Side-chain preferences of a nanobody against a Dps-family protein

A tryptophan on a target helix, with a phenylalanine one turn away, marks a hydrophobic patch bordered by acidic side chains. The target is a DNA-binding ferritin-like protein of the Dps family from Actinomycetes, and the binder is a nanobody. All structures and outcomes here come from computation, and no affinity is measured.

Target sequence: MNNLLNRLVGDKKAWKRMEARAAELPADYRTVYSEMKSYMWRFTAGDGMDIVAILRDVLDLFETEAAAGRPVVEVTGTDLAAFCDAWLPEQHDAYRDKLRANLNEVAQKLS

Starting nanobody: QVQLVESGGGLVQPGGSLRLSCAASGFTFYIILMGWYRQAPGKQRELVARFLLPKLKLYADSVKGRFTISGDNAKNTVYLQMNSLKPEDTAVYYCNAIVRDYSGGGGLDEYWGQGTQVTVSS

Folding the sequences together gives this model.
Amino acid sequence: MNNLLNRLVGDKKAWKRMEARAAELPADYRTVYSEMKSYMWRFTAGDGMDIVAILRDVLDLFETEAAAGRPVVEVTGTDLAAFCDAWLPEQHDAYRDKLRANLNEVAQKLS
Amino acid sequence: QVQLVESGGGLVQPGGSLRLSCAASGFTFYIILMGWYRQAPGKQRELVARFLLPKLKLYADSVKGRFTISGDNAKNTVYLQMNSLKPEDTAVYYCNAIVRDYSGGGGLDEYWGQGTQVTVSS
């Protein structure tokens, strides 16, 4: 994990700052963000900088929505896979379909 | 600063339709999402629909199948088509946007419109 992450992120300090921000989210947001990271890392191509940029934007959004007092499902809806996919580039559609089924099964077991 | 202007509210009979519009204007910005909330007298403001541009549309359960959110990103405008209106839909409808404002250092900011009244009554 650390070696792959170092190659993909390119700046451990920036990544550590993102992780610290994520840790301060309310519990429901922390759970969703963690699952999004796991889901999205499976789509890395090249150096993975597009995934880091996407996660930074999602974190910005989650901080804004959490500060407004909104529950996370109001932000993402109940189809978390669809929310994640809305951020991903189109070229991953076929592989994404397989991964979406796995992610939604996890959410169903938690509900 | 970004400004949101709603239009399209009014009085309509049950079973009728209305179309709300919300246009965002201002300096250089990029819209992350736009949506509609509503607030009836004595109740808390509640989500109606959200559009995470351009791919994801979310609806409150009470409006699914009757309301449709859509957008024109080139015009920074979102629409809410409201069909099969019920007295329970009576509320002030507020446009909402979360925007990356590049003139302010690139952080996200949240904006609200002034609200437009929708009244469904016989």

Numbering runs sequentially along each chain, without an antibody scheme. Initially, CDR2 covers the target's Phe83 and Trp87, CDR3 lies across its Asp57 to Glu65, and the framework meets its Arg70 and Glu74. Mutations are always in the binder, and their contact partners are in the target. Each mutant is compared with its parent, the best design so far, and only improvements are carried forward.

The first mutation, leucine 58 to isoleucine, alters a CDR2 residue resting on Thr76 and Gly77. It is predicted to spare affinity. The isomer covers the same residues, and the binder's Lys55 loses its hydrogen bond to the Leu88 backbone at no evident cost.

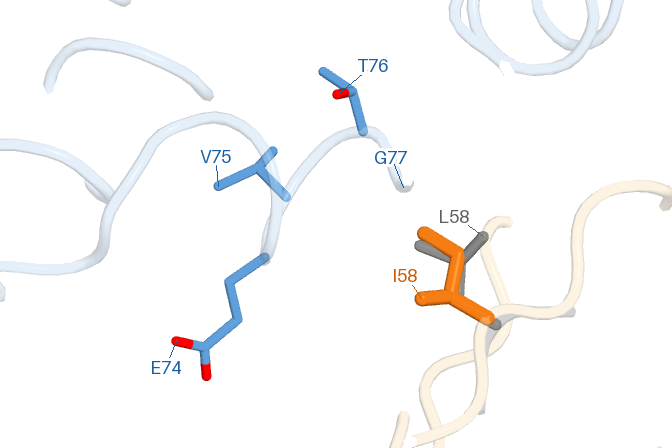
Leucine 58 to isoleucine beside Thr76 and Gly77, with the old side chain gray, the new one orange and target residues blue. Dashes in these pictures mark polar contacts in a single prediction; the discussion ignores those that don't recur across predictions.

Leucine 56 to valine shortens a CDR2 side chain lying against Ala82 and Phe83. Predicted affinity sinks below the parent's. Valine only grazes these residues and Ala86, suggesting that it is too short for the patch. The Lys55 hydrogen bond disappears again.

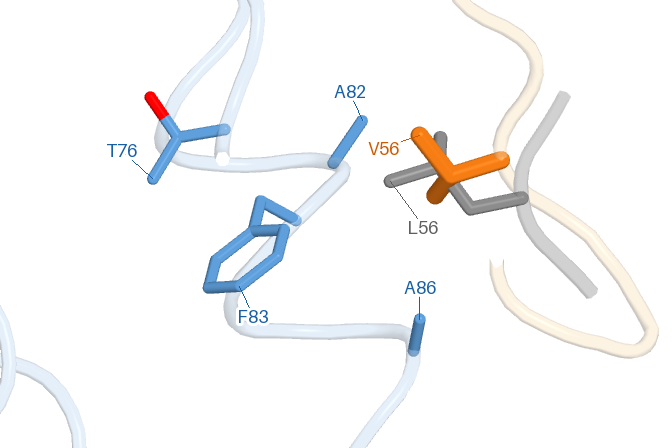
Leucine 56 to valine near Ala82, Phe83 and Ala86.

Threonine 28 to serine, at a CDR1 position without lasting contact, accompanies isoleucine 98 to valine, where CDR3 meets Leu61 and Glu65. The computed binding call is no change. Ser28 stays free and Val98 only brushes Leu61, Thr64 and Glu65, a thinning of contact that this parent seems to tolerate.

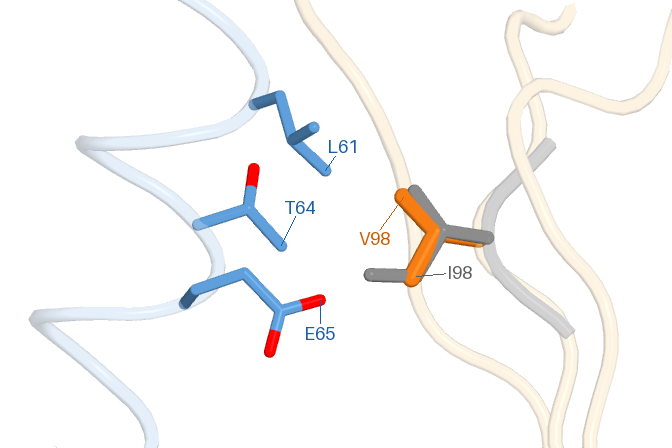
Isoleucine 98 to valine near Leu61, Thr64 and Glu65.

Isoleucine 32 to proline and asparagine 96 to lysine replace CDR1 and CDR3 residues that lightly touch Trp87 and Arg70, respectively. With both made, predicted binding is severely compromised, and no reliable complex emerges. Proline may distort CDR1, or lysine may repel Arg70; the effects cannot be separated.

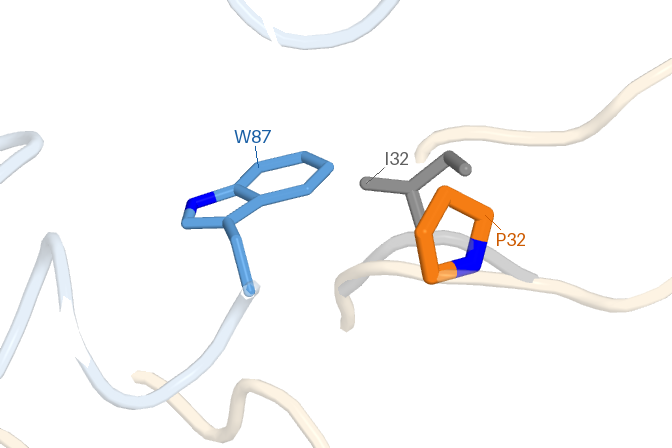
Isoleucine 32 to proline near Trp87, overlaid on the parent's pose.

Leucine 33 to lysine changes a CDR1 contact with Leu61, while lysine 55 to leucine changes a CDR2 residue that touches Ala86, hydrogen-bonds to the Leu88 backbone and pairs with Glu90. Together they sharply reduce predicted affinity, leaving the binder's placement uncertain. Leucine cannot keep the Glu90 salt bridge, though either mutation could be responsible.

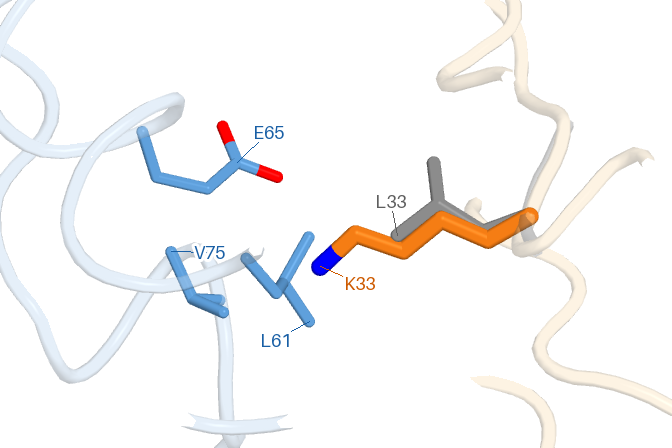
Leucine 33 to lysine near Leu61, Glu65 and Val75, overlaid on the parent's pose.

Threonine 28 to asparagine and tyrosine 30 to arginine affect CDR1 residues with no persistent contact. Predicted affinity rises, and this mutant becomes the parent. Asn28 remains free, whereas Arg30 forms a salt bridge with Asp57. Positive charge plausibly suits this acidic edge, although neither mutation is tested alone.

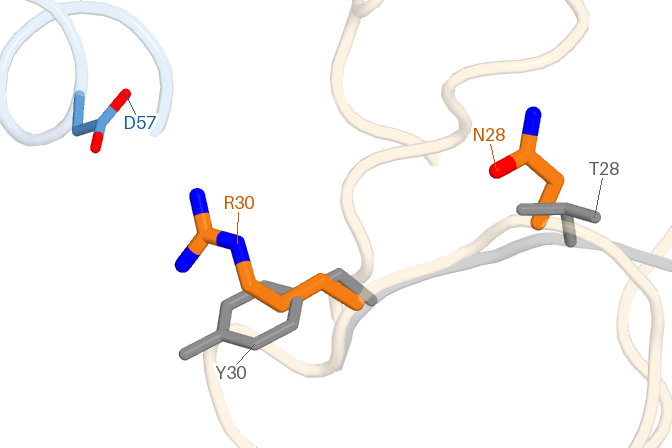
Tyrosine 30 to arginine and threonine 28 to asparagine, with the target's Asp57.

Leucine 33 to arginine revisits the residue lying on Leu61. The computed call is a gain, making this the new parent. Arg33 pairs with Glu65 despite the like charge of Arg70 nearby. The binder's Arg50 adds a salt bridge and backbone hydrogen bond to Glu74 and contact with Val75, while Arg30 releases Asp57. The new central pairings probably outweigh that loss, and positive charge at 33 is evidently not enough to explain the earlier lysine mutant.

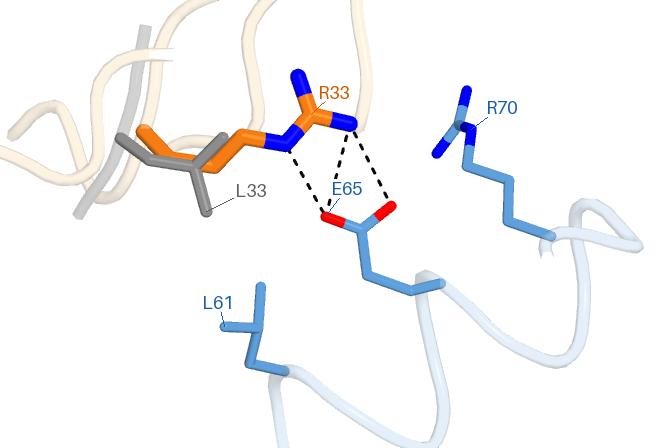
Leucine 33 to arginine among Leu61, Glu65 and Arg70.

Valine 99 to leucine enlarges a CDR3 residue that stays clear of the target. Predicted binding is untouched. Leu99 also stays clear, and although the binder's Arg30 regains Asp57 and its Ile32 meets Leu61, these contacts bring no apparent benefit.

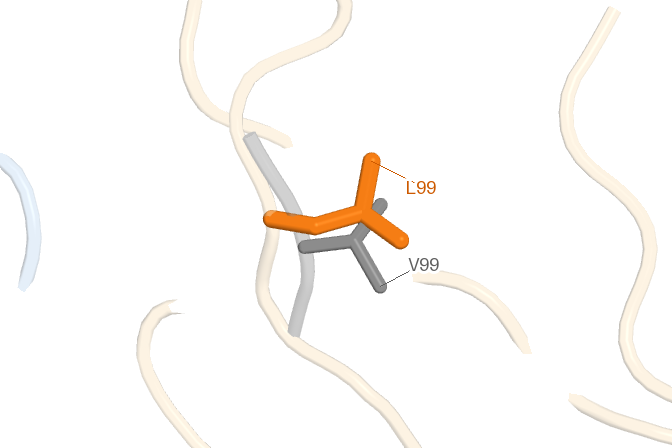
Valine 99 to leucine, with no target residue close enough to draw.

Leucine 58 to valine and leucine 108 to glutamine alter the CDR2 contact with Thr76 and Gly77 and the CDR3 contact with Asp60 and Leu61. The pair greatly compromises predicted affinity, and the complex cannot be modelled with confidence. Shortening one leucine and making the other polar may weaken hydrophobic contact at both ends of the site.

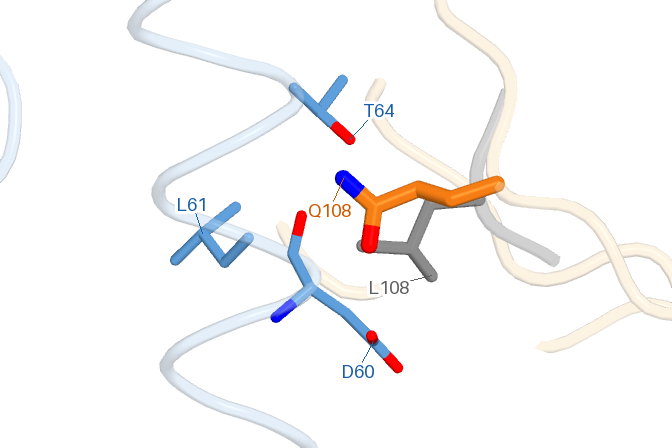
Leucine 108 to glutamine near Asp60, Leu61 and Thr64, overlaid on the parent's pose.

Lysine 55 to arginine is next combined with leucine 58 to isoleucine. In this parent Lys55 only skims Asp85, Ala86, Leu88 and Glu90, and Leu58 rests on Thr76 and Gly77. Predicted affinity stays level. Ile58 keeps those contacts, while Arg55 hydrogen-bonds to the Asp85 and Leu88 backbones and pairs with Glu90 and Asp93. The target's nearby Arg96, or the cost of shedding water, may offset these bonds.

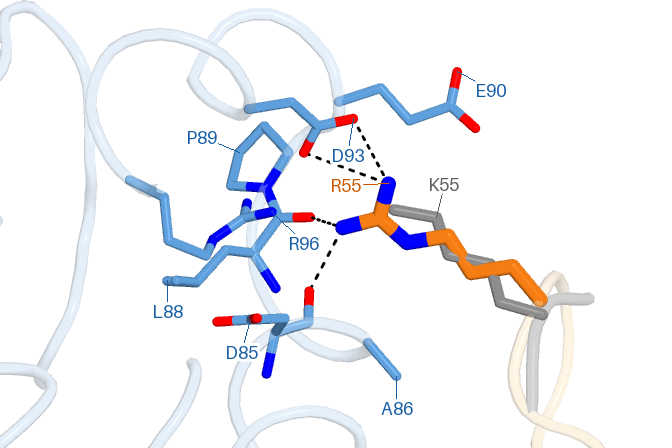
Lysine 55 to arginine near Asp85, Leu88, Glu90, Asp93 and Arg96.

The next mutant joins lysine 55 to arginine and leucine 58 to isoleucine, at those same CDR2 contacts, with valine 99 to leucine, away from the target. The computed call is no change. Arg55 binds Glu90 and the backbone of Asp85, Ala86 and Leu88, still near the target's Arg96, and the binder's Arg30 and Ile32 contacts return. Additional contacts need not add up to a better design.

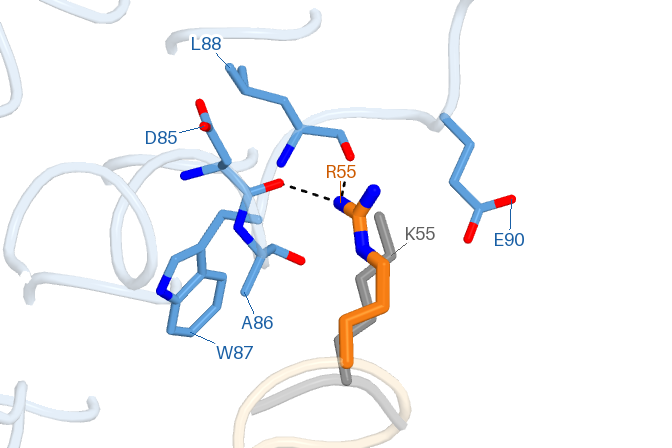
Lysine 55 to arginine beside Asp85, Ala86, Leu88 and Glu90.

Leucine 52 to tryptophan enlarges the CDR2 residue seated on Phe83 and Trp87. If it were made, binding would be expected to suffer badly. Trp52 retains both partners and reaches Leu61, and the binder's Arg30 regains Asp57, but its Arg50 leaves Val75. The contacts hardly explain so large a loss; the bulky ring may crowd a space that fits leucine.

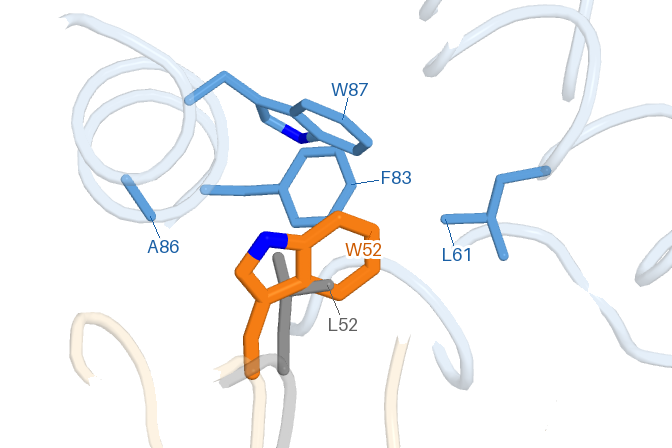
Leucine 52 to tryptophan among Leu61, Phe83 and Trp87.

Proline 54 to phenylalanine, at a CDR2 position lacking stable contact, accompanies lysine 55 to arginine, near Glu90, and leucine 58 to isoleucine, on Thr76 and Gly77. The combination boosts predicted affinity and becomes the parent. Arg55 binds Glu90 and the Ala86 and Leu88 backbones, and the binder's Leu53 now settles against Trp87. Since the other two mutations are neutral as a pair, position 54 makes the difference in this background. Phe54 itself has no lasting contact, so replacing proline may let the loop fit better.

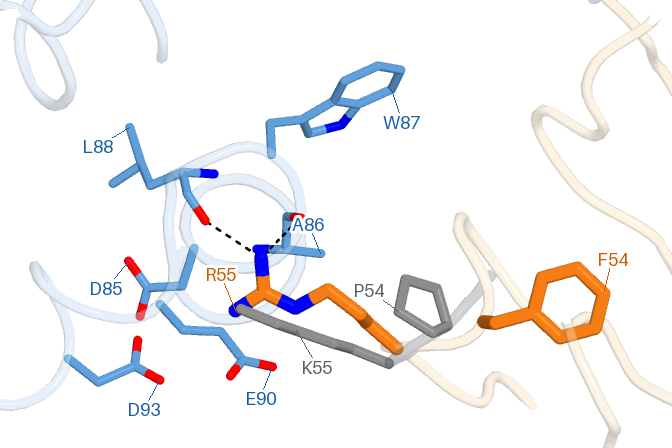
Lysine 55 to arginine and proline 54 to phenylalanine near Ala86, Trp87, Leu88 and Glu90.

Isoleucine 58 to glutamine, isoleucine 98 to valine and glutamate 110 to aspartate come together. The old residues respectively cover Thr76 and Gly77, lie on Leu61, Thr64 and Glu65, and pair with Arg70. Predicted affinity falls below the parent's. Gln58 hydrogen-bonds to the Thr76 backbone, Val98 just reaches Leu61, and Asp110 loses the salt bridge. The framework's Tyr37 and Leu47 also lose their hold around Arg70 and Glu74. New contacts with Val75, Ala86 and Trp87 apparently cannot compensate.

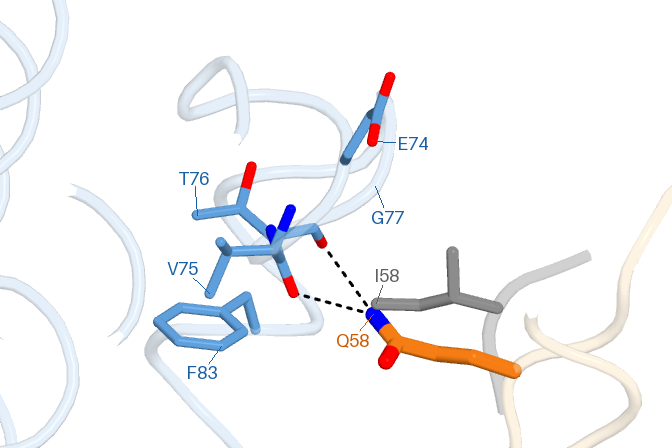
Isoleucine 58 to glutamine near Thr76, Gly77 and Phe83.

Arginine 50 to proline and arginine 100 to valine remove CDR2 salt bridges with Glu65 and Glu74 and CDR3 salt bridges with Asp57 and Asp60. The computed call is a large loss. The binder shifts to another pose, with Pro50 disengaged and Val100 on Val75. These charges probably help orient it, though proline may also disturb the fold.

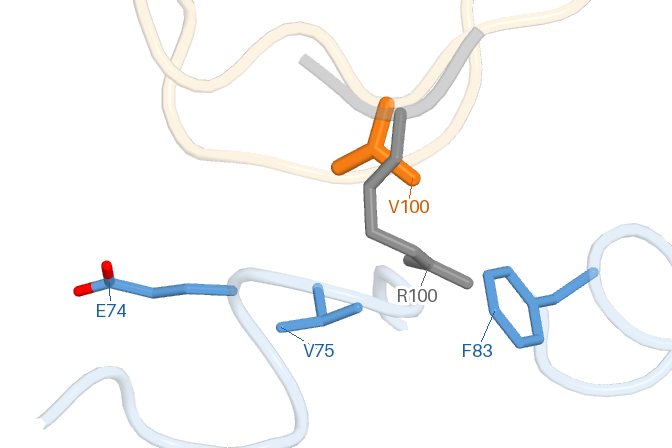
Arginine 100 to valine near Glu74, Val75 and Phe83, with the parent overlaid on the new pose.

Isoleucine 98 to valine now comes alone, trimming the contact with Leu61, Thr64 and Glu65. Predicted binding is severely compromised, with no dependable placement. The starting design tolerates this mutation, perhaps because its Leu33 also covers Leu61. Yet the triple mutant containing Val98 retains a pose, so the size of the penalty seems to depend on context.

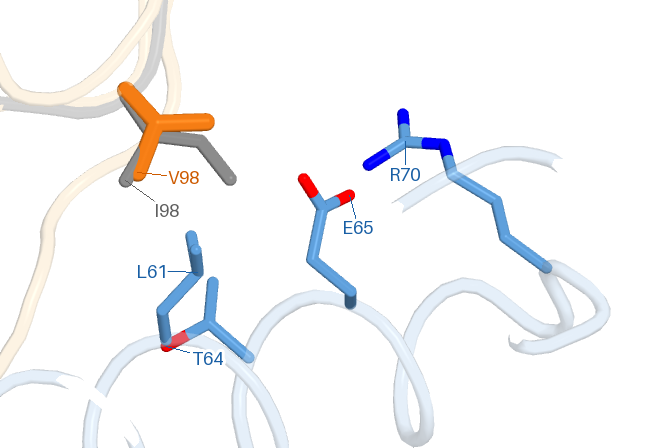
Isoleucine 98 to valine near Leu61, Thr64 and Glu65, overlaid on the parent's pose.

Leucine 56 to lysine and isoleucine 98 to histidine replace the contacts with Ala82 and Phe83 and with Leu61, Thr64 and Glu65. They cut predicted affinity drastically, and no convincing complex forms. Both put polar groups against hydrophobic surface, a likely cause that cannot be assigned to either alone.

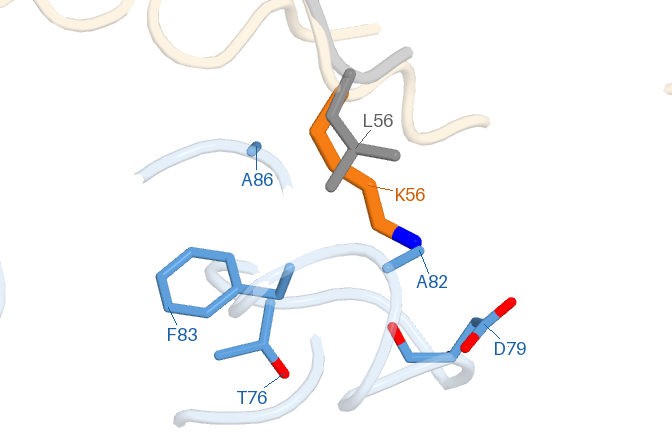
Leucine 56 to lysine near Asp79, Ala82 and Phe83, overlaid on the parent's pose.

The best design carries Asn28, Arg30, Arg33, Phe54, Arg55 and Ile58. Its interface is modelled with confidence, and its predicted binding is far better than that of the start.

Final nanobody: QVQLVESGGGLVQPGGSLRLSCAASGFNFRIIRMGWYRQAPGKQRELVARFLLFRLKIYADSVKGRFTISGDNAKNTVYLQMNSLKPEDTAVYYCNAIVRDYSGGGGLDEYWGQGTQVTVSS

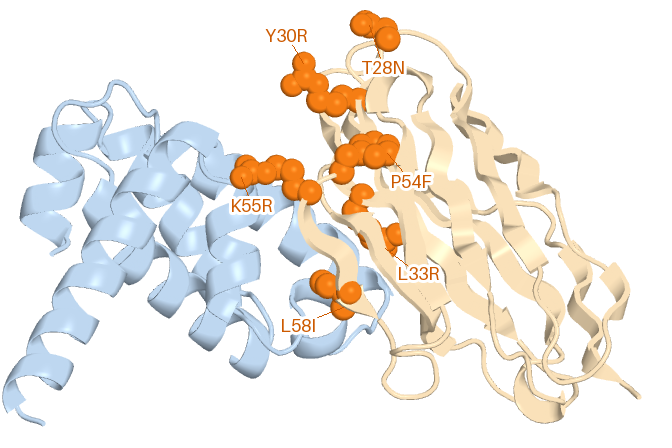
The final complex, with the target pale blue, the binder pale orange and side chains that differ from the start as orange spheres.

The predictions favor closely fitted aliphatic side chains on this target's hydrophobic surface: leucines at binder positions 52, 53 and 56 over Ala82, Phe83 and Trp87, leucine or isoleucine at 58 on Thr76 and Gly77, and Ile98 and Leu108 around Leu61. Arginines at 33, 50 and 100 answer the target's Glu65, Glu74, Asp57 and Asp60, and a basic residue at 55 faces Glu90. The binder's Tyr37, Leu47 and Glu110 hold the region of Arg70 and Glu74, while phenylalanine is preferred to proline at 54, at least alongside Arg55 and Ile58. The predictions disfavor shortening 56 or 98 and placing tryptophan at 52. On the weaker evidence of combined mutations, they also warn against making the hydrophobic contacts polar, removing the central arginines, or introducing proline at 32 or 50.